Biochemist: What are we looking at? Give me the sequences first.

Structural biologist: The target is archease from a bacterium, possibly one domain of it.
Target sequence: MYRFLEHTADFKIQVIADSLEDLFKESVLALNEFLNPTLGGKTKEEEITLTSENLELLYIDFLSQILTKVYIEKMIFEAVDIKLDLEKNFLTAKLKGIEFKKITKDIKAVTYHQIKIENINGKYLGEFIIDV
The binder is an antibody Fv, a heavy and a light variable domain.
Starting design: VH: EVQLQQSGAELVRPGASVKLSCTASGFDITDARMHWVKQRPEQGLEWIGRILPSYGDTRYAPKFQDKATITADTSSNTAYLQLSSLTSEDTAVYYCTRSLIGIAGVLDYWGQGTTLTVSS VL: DIQMTQTTSSLSASLGDRVTISCRASQDVGHQLNWYQQKPDGTVKLLIYYIDRLHSGVPSRFSGSGSGTDYSLTISNLEQEDIATYFCQQGGLSGYTFGGGTKLEIK

Predicted structure:
């Protein structure tokens, strides 16, 4: 009898920012740093619009859509403007993307597990787990 | 080849204004952020602010909000720093530098610097 | 406002030495900590970004380390061209701040 033991290469990412908008922007930069890209090629501007059931789901849905775009379009993105409507759970983001030649690490998913957004003394803490 | 070519040295009187320029080659400034950094003699580097030319968005360090105006002309691939109401405290070397989209917070290429002298 | 402190303003070492330059932040700056070299002629170049990543063309004798509030730049096997002032910088979205610089001189 033999068995396979599961080995999970998960990472928890913690982001601290002065505003919710900057929390979302910094979180995209954290994904970019993890992927460790070599940039080069064309750039483009894109806009995305999202709605979700609450702020924490909106955060993960946003990061997941960015990650999907990275792999589909073969680009690294930055959120250059974020507009949040917390009453409607609505987000509009202006993105700037740049083609990458390679990435040296992969992110399989941004997970909904243990998501957290807190306001601590006028700063925002965001935490999420990436599956690699 | 990424290069940032800055305008020449300036000698100006107190109370005047000056406009410094930084022309990029090897990249389009709409694909980056353009920053300005001040260095006084015997002092460190001070970040003044930056412009995101593709959106026209600017940010300034609080110290420079009433002193500096950063603009860009995308057709000439040039960023500008305007300094107003000059005093002897504005005598410094001024650098332009860039940060790339996607890896913000990193100033990867610097101009040669422009010396500004405000003579009292 | 995030303060970056380099308590050593100048430092002397011999060729071939291993030199460590320290930088302290007033708060945790995460991974957005960078190092720059300013040559005596005023030329400024990026050395290391995101704590420990070498910029293209930077010799491998340069390395970075640290976390939280305490960061270091290390130069192994010191060479004549390493005469410069070294600055740390935090790159947060709210605005950038630099350390006061450490001037490196060779005996």
């Amino acid at each position: 009898m033999y068995r396979f033991l599961e080995h999970t290469a998960d990472f928890k990412i913690q982001v601290i920012a002065d505003s919710l908008e900057d929390l979302f922007k910094e979180s995209v930069l954290a994904l970019n740093e993890f992927l460790n890209p070599t940039l080069g090629g064309k750039t483009k501007e894109e806009e995305i619009t999202l709605t979700s059931e609450n702020l924490e789901l909106l955060y993960i849905d946003f990061l997941s859509q960015i990650l999907t775009k990275v792999y589909i379009e073969k680009m690294i993105f930055e959120a250059v403007d974020i507009k949040l409507d917390l009453e409607k759970n609505f987000l509009t983001a202006k993105l700037k993307g740049i083609e990458f030649k390679k990435i040296t690490k992969d992110i399989k998913a941004v997970t909904y597990h243990q998501i957290k957004i807190e306001n601590i003394n006028g700063k925002y803490l965001g935490e999420f787990i990436i599956d690699v | 080849e990424v290069q940032l070519q800055q305008s020449g040295a300036e000698l100006v009187r107190p109370g005047a204004s000056v406009k410094l320029s930084c022309t990029a080659s090897g990249f389009d400034i709409t694909d980056a952020r353009m920053h300005w950094v001040k260095q006084r003699p015997e002092q460190g580097l001070e970040w003044i602010g930056r412009i995101l030319p593709s959106y026209g968005d600017t940010r300034y360090a609080p110290k420079f909000q009433d002193k500096a105006t950063i603009t860009a002309d995308t057709s000439s691939n040039t960023a500008y720093l305007q300094l107003s109401s000059l005093t002897s405290e504005d005598t410094a070397v001024y650098y332009c530098t860039r940060s790339l989209i996607g890896i913000a917070g990193v100033l990867d290429y610097w101009g040669q610097g422009t010396t500004l002298t405000v003579s009292s | 406002d995030i303060q970056m402190t380099q308590t050593t303003s100048s430092l002397s070492a011999s060729l071939g030495d291993r030199v460590t330059i320290s930088c302290r932040a007033s708060q945790d700056v995460g991974h957005q900590l960078n190092w720059y070299q300013q040559k005596p002629d005023g030329t400024v170049k990026l050395l290391i970004y995101y704590i420990d990543r070498l910029h293209s063309g930077v010799p491998s004798r340069f390395s970075g380390s640290g976390s939280g509030t305490d960061y270091s730049l290390t130069i192994s096997n010191l060479e004549q061209e390493d005469i410069a002032t070294y600055f740390c910088q935090q790159g947060g979205l709210s605005g950038y701040t630099f350390g006061g610089g450490t001037k490196l001189e060779i005996k």
Residues are numbered sequentially along each chain shown, so these are not standard antibody numbers.

Biochemist: Where does the antibody sit, and how far can I trust the picture?

Structural biologist: The light chain faces mostly helical residues of the target, including Asp22, Lys25, Glu26, Leu29 and Glu33. The heavy chain covers strand residues, among them Leu39, Thr43, Glu78, Val80 and Lys96, and its CDR-H3 also reaches the helical side. So the surface mixes charged groups with greasy patches. The structures are models, and each effect on binding is likewise computed, from how a structure prediction model scores the interface; nothing here is measured.

Biochemist: Step 1 starts in CDR-L3 with the light-chain mutation Leu93Thr. Threonine is smaller and partly polar. What happens?

Structural biologist: Leu93Thr ranks worse, so the template keeps leucine. In the template, light Leu93 rests against the target's Asp22, Lys25, Glu26 and Leu29, and its backbone hydrogen-bonds to Glu26. With threonine, the model no longer places this residue with confidence. A likely reason is the loss of greasy bulk where the side chain meets Leu29 and its neighbors.

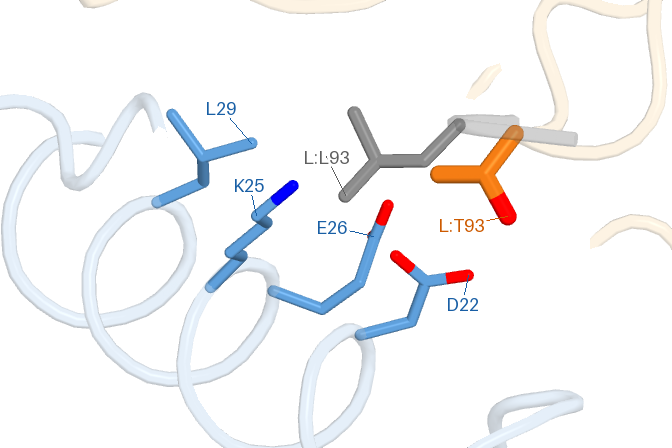
Light Leu93Thr beside the target's Asp22, Lys25, Glu26 and Leu29, with the old side chain in gray, the new one in orange and the target's residues in blue. These views use one predicted model apiece and draw its polar contacts as dashes; the text follows the consensus of the predictions, so the two can differ.

Biochemist: Step 2 returns to that position with light Leu93Asn, which brings a fully polar amide. How does it do?

Structural biologist: Leu93Asn also ranks worse, and leucine stays. The same contacts are at stake, and again the new residue has no trustworthy placement. Asparagine and threonine are both smaller and more polar than leucine, so the two results together suggest that this spot favors a greasy side chain of some size.

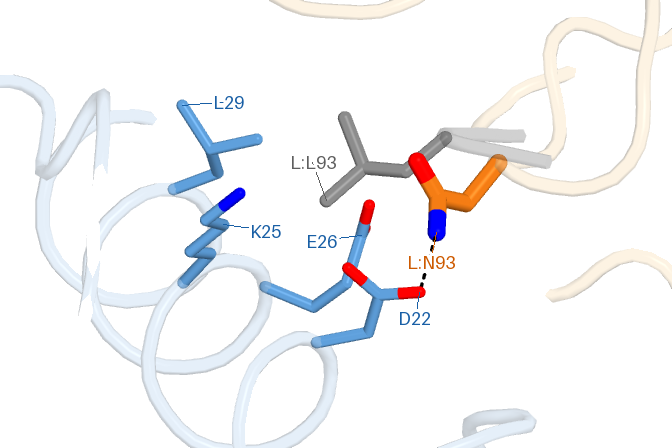
Light Leu93Asn beside the target's Asp22, Lys25, Glu26 and Leu29.

Biochemist: Step 3 moves to CDR-H1 with heavy Asp31Pro. It swaps an acid for a rigid ring. What is the outcome?

Structural biologist: Asp31Pro ranks far worse, and the template is unchanged. Heavy Asp31 hydrogen-bonds to the target's Thr43 and lies against it. Proline's side chain cannot hydrogen-bond, which probably contributes. The residue's modelled position also becomes unreliable, so the contacts alone can't say why the drop is so large.

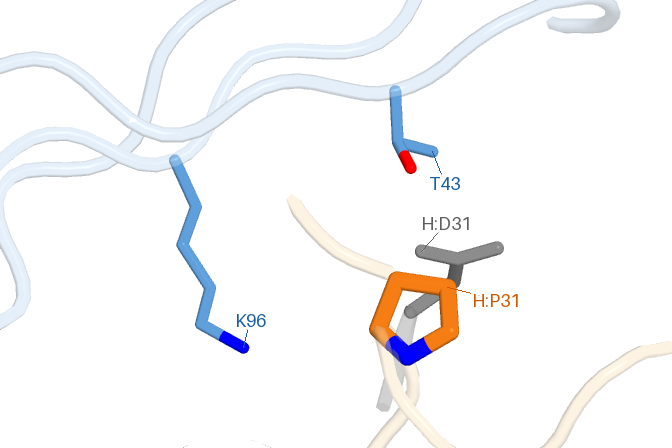
Heavy Asp31Pro beside the target's Thr43 and Lys96.

Biochemist: Step 4 is light Gly95Ser in CDR-L3, which adds a small hydroxyl group. Does it matter?

Structural biologist: Gly95Ser ranks about the same, so it isn't carried forward. Neither glycine nor serine makes a steady contact with the target. Nearby, light Arg53 loses its salt bridge with the target's Glu33 but settles against Asn36, and light Leu93 loses its touch on Asp22. The likely reading is that a small residue pointing at nothing in particular changes little.

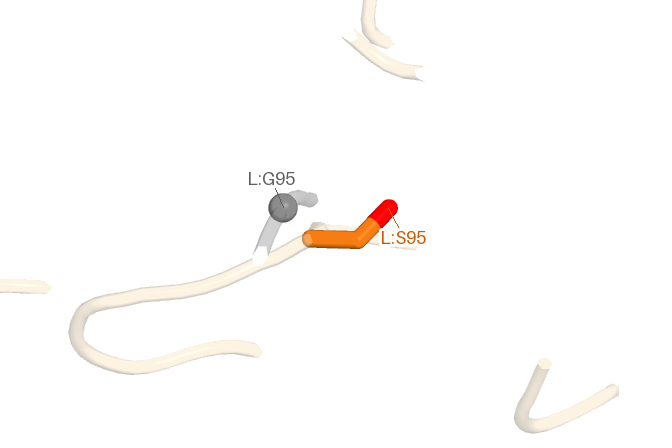
Light Gly95Ser, with no target residue close enough to be drawn.

Biochemist: Step 5 is light His31Tyr in CDR-L1, one aromatic ring for a larger one. What does the prediction say?

Structural biologist: His31Tyr ranks far worse, and histidine remains. Light His31 hydrogen-bonds to the target's Glu33 and packs against it. Tyrosine could in principle hydrogen-bond too, so its greater size may be the problem, but the model gives it no dependable position and that stays a guess.

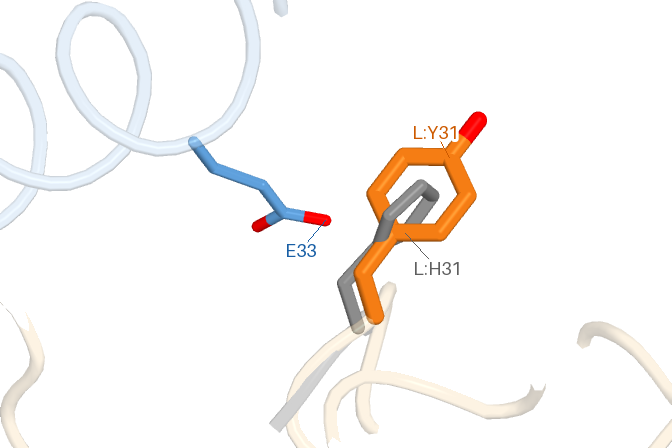
Light His31Tyr beside the target's Glu33.

Biochemist: Step 6 is heavy Ile103Val in CDR-H3, a trim of one carbon. How does it compare?

Structural biologist: Ile103Val ranks about the same, so isoleucine stays in the template. Heavy Ile103 packs against the target's Leu39, while valine only grazes it. Elsewhere, light Gln32 picks up a hydrogen bond to Glu26. Valine is still greasy, which may be why so small a trim costs nothing noticeable.

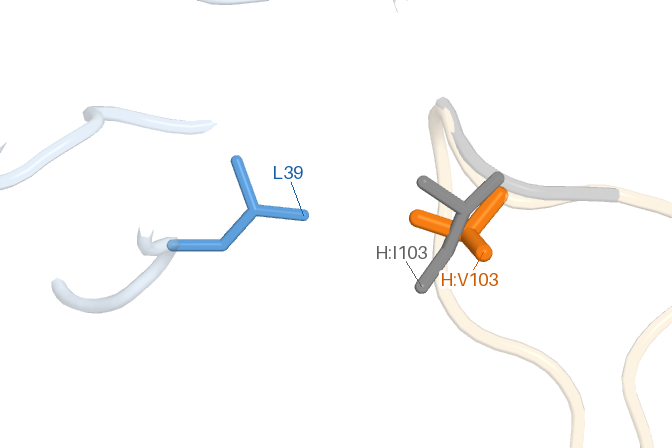
Heavy Ile103Val beside the target's Leu39.

Biochemist: Step 7 is light Arg53Lys in CDR-L2. The positive charge stays, but the head group changes. What follows?

Structural biologist: Arg53Lys ranks about the same, and arginine is kept. Light Arg53 has a salt bridge with the target's Glu33, a hydrogen bond to that residue's backbone and another to Asn36. Lysine keeps only a marginal contact with Asn36. Meanwhile heavy Asp57 and Ile101 gain packing on the strands, and light Leu93 loses its contact with Asp22. Keeping a positive charge near Glu33 may soften the loss, as may those gains; the contacts don't separate the two.

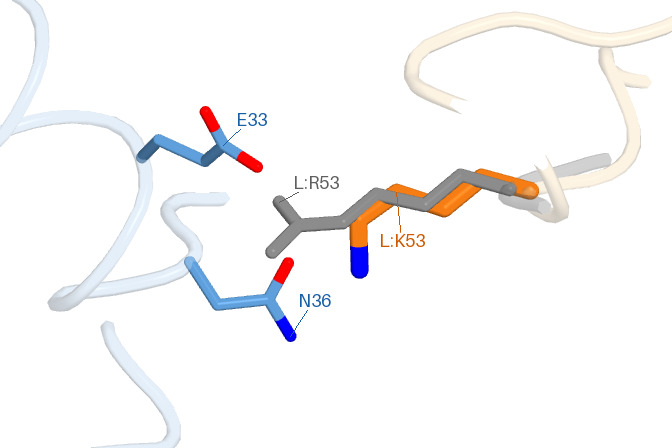
Light Arg53Lys beside the target's Glu33 and Asn36.

Biochemist: Step 8 is light Gln32Arg in CDR-L1, which puts a long, charged side chain near the helix. Where does that land?

Structural biologist: Gln32Arg ranks about the same, so glutamine stays. Light Gln32 makes only slight contact with the target's Glu26 and Leu29. Arginine forms a salt bridge with Glu26 and packs on Leu29, yet light Leu93 gives up its packing on Lys25. The new contacts look attractive, but they bring no predicted gain, perhaps because charge pairs at a wet surface often add little.

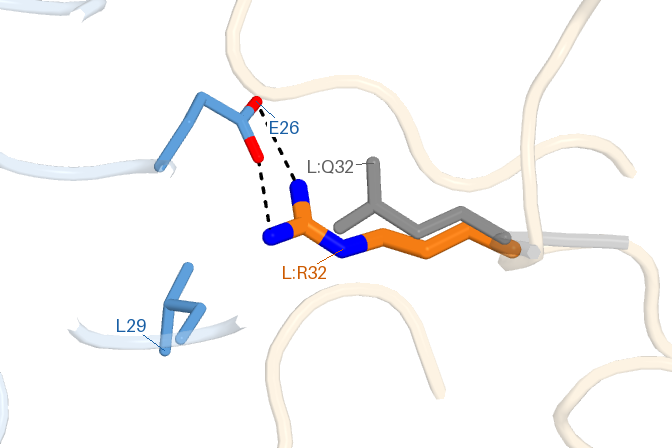
Light Gln32Arg beside the target's Glu26 and Leu29.

Biochemist: Step 9 is heavy Ser54Tyr in CDR-H2, a tiny side chain replaced by a big aromatic one. What is the result?

Structural biologist: Ser54Tyr ranks far worse, and serine stays. Heavy Ser54 sits close to the target's Glu45 and Lys96 with only light contact. Tyrosine gets no confident placement there. The simplest inference is bulk: a residue this large may not fit so near the target.

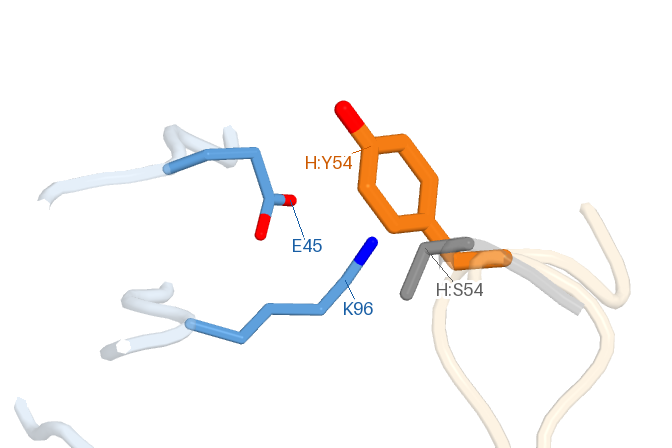
Heavy Ser54Tyr beside the target's Glu45 and Lys96.

Biochemist: Step 10 is heavy Leu52Trp, also in CDR-H2, and also a move to a large aromatic side chain. How does this one fare?

Structural biologist: Leu52Trp ranks better and joins the template. Heavy Leu52 packs on the target's Val80; tryptophan covers Val80 and reaches Glu78 as well. Light Arg53 also gains packing on Asn36. The wider, greasy ring system probably buries more of the strand surface than leucine does.

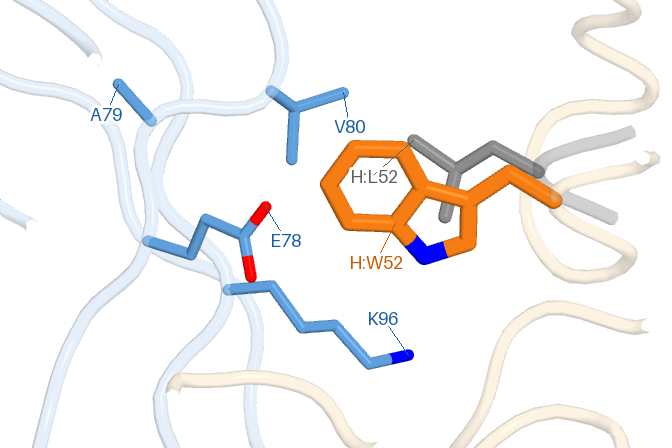
Heavy Leu52Trp beside the target's Glu78, Ala79, Val80 and Lys96.

Biochemist: Step 11, with Trp52 in place, is heavy Ala104Gly in CDR-H3. It removes a single methyl group. What does that do?

Structural biologist: Ala104Gly ranks better, so the template now carries Trp52 and Gly104. The direct contact doesn't explain it, since alanine packs on the target's Leu29 and glycine hardly meets it. The changes lie elsewhere. Heavy Arg59 gains a salt bridge with Asp22, and heavy Tyr55 hydrogen-bonds to the backbone of Leu95 but stops packing on Lys96. Heavy Ser54 loses a hydrogen bond to Lys96, and light Arg53 loses one to the backbone of Glu33. Perhaps the smaller residue lets the interface resettle, but that is tentative.

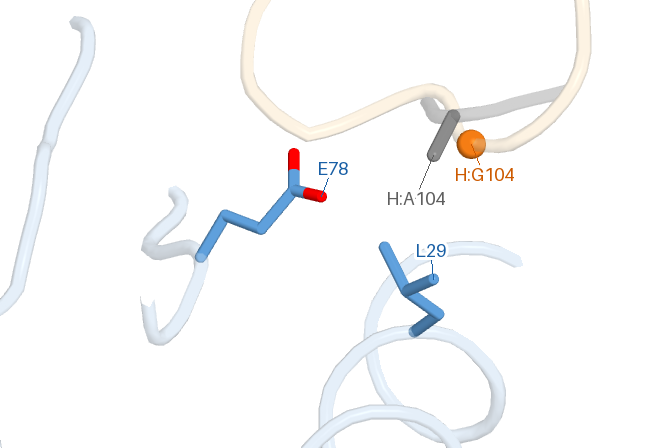
Heavy Ala104Gly beside the target's Leu29 and Glu78.

Biochemist: Step 12 goes back to heavy position 54 with Ser54Asp. It is small again, but negatively charged, with both Glu45 and Lys96 nearby. Which one wins out?

Structural biologist: Ser54Asp ranks better, and Asp54 joins Trp52 and Gly104 in the template. Heavy Asp54 forms a salt bridge with the target's Lys96, although it also sits near the like-charged Glu45. Heavy Tyr55 now hydrogen-bonds to Glu45 and packs on Lys96, giving up its bond to the backbone of Leu95. The attraction to Lys96 plausibly outweighs the repulsion from Glu45, in a side chain much smaller than the tyrosine of step 9.

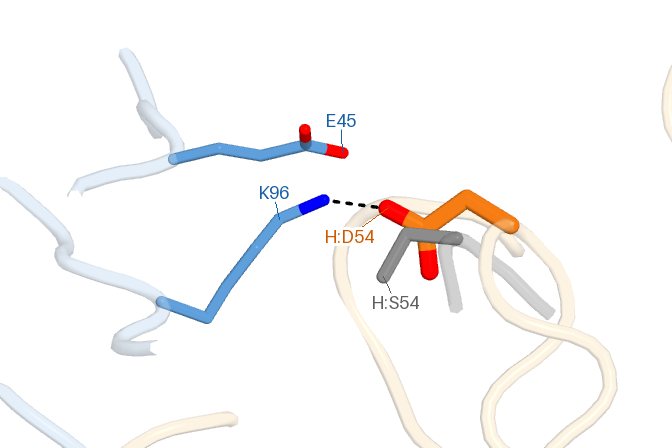
Heavy Ser54Asp beside the target's Glu45 and Lys96.

Biochemist: Step 13 revisits light position 53 with Arg53Tyr. The charge goes and an aromatic ring comes in. What is the effect?

Structural biologist: Arg53Tyr ranks worse, so arginine stays. In this template, light Arg53 packs on the target's Glu33, forms a salt bridge with it, and hydrogen-bonds to its backbone and to Asn36. Tyrosine scarcely reaches Glu33. Heavy Tyr55 also loses its hydrogen bond to Glu45 and its packing on Lys96. Lysine held level at this position on an earlier template, so the missing positive charge is a reasonable suspect.

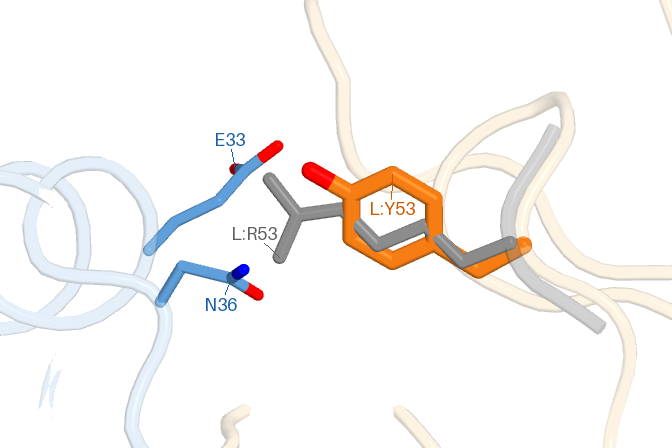
Light Arg53Tyr beside the target's Glu33 and Asn36.

Biochemist: Step 14 is heavy Arg59Asn in CDR-H2. A long, charged side chain becomes a short, neutral one, with Asp22 and Lys25 close by. What happens?

Structural biologist: Arg59Asn ranks worse, and arginine is retained. Heavy Arg59 has a salt bridge with the target's Asp22, despite sitting near the like-charged Lys25. Asparagine makes no steady contact with the target, and heavy Leu100 gaining packing on Leu39 doesn't make up for it. Losing the charge pair with Asp22 is the likely cause.

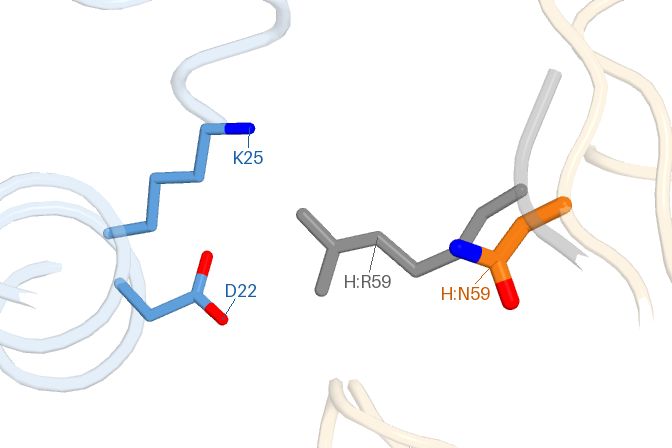
Heavy Arg59Asn beside the target's Asp22 and Lys25.

Biochemist: So which design stands at the end?

Structural biologist: The best is the template from step 12, with heavy Leu52Trp, Ala104Gly and Ser54Asp. It ranks far better than the start, and its interface is modelled with confidence, though whether it really binds is unknown.
Final design: VH: EVQLQQSGAELVRPGASVKLSCTASGFDITDARMHWVKQRPEQGLEWIGRIWPDYGDTRYAPKFQDKATITADTSSNTAYLQLSSLTSEDTAVYYCTRSLIGIGGVLDYWGQGTTLTVSS VL: DIQMTQTTSSLSASLGDRVTISCRASQDVGHQLNWYQQKPDGTVKLLIYYIDRLHSGVPSRFSGSGSGTDYSLTISNLEQEDIATYFCQQGGLSGYTFGGGTKLEIK

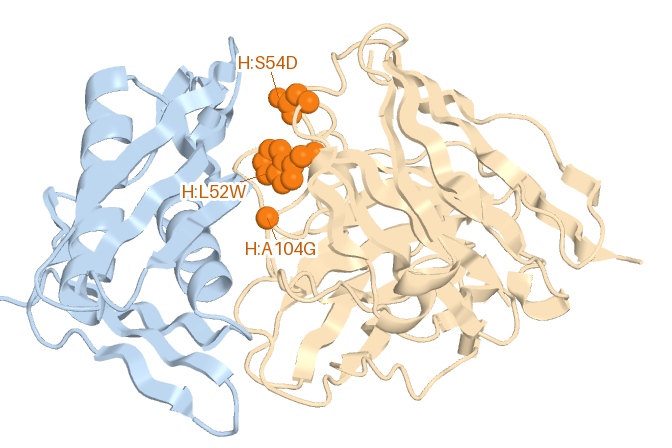
The whole final complex, with the target in pale blue, the binder in pale orange, and the side chains that differ from the start, at heavy positions 52, 54 and 104, as orange spheres.

Biochemist: What does this target want from a binder, then?

Structural biologist: On the strands, the predictions favor a broad aromatic side chain at heavy 52, over Val80 and Glu78. At heavy 54 they favor a small acid that can pair with Lys96, and they disfavor tyrosine. Heavy 31 should stay aspartate, facing Thr43, and not become proline. Heavy 103 needs something greasy against Leu39, and isoleucine or valine will do.

Toward the helices, heavy 59 should keep its arginine for Asp22. Light 53 seems to want a positive charge near Glu33: arginine and lysine rank alike, while tyrosine falls behind. Light 93 calls for leucine rather than a smaller polar residue, and light 31 favors histidine over tyrosine. Glycine beats alanine at heavy 104, for reasons the contacts leave open.

Biochemist: And the general cautions?

Structural biologist: Don't count contacts and assume a gain: light Gln32Arg adds a salt bridge and ranks no better. Don't treat aromatic bulk as good everywhere either, since it helps at heavy 52 and hurts at heavy 54. Light 95 looks tolerant of a small change. Heavy Arg33, which pairs with Glu78, and heavy Tyr55, which meets Glu45, Val80 and Lys96, also appear to carry the interface, but neither is mutated here, so their importance is inferred from contacts alone.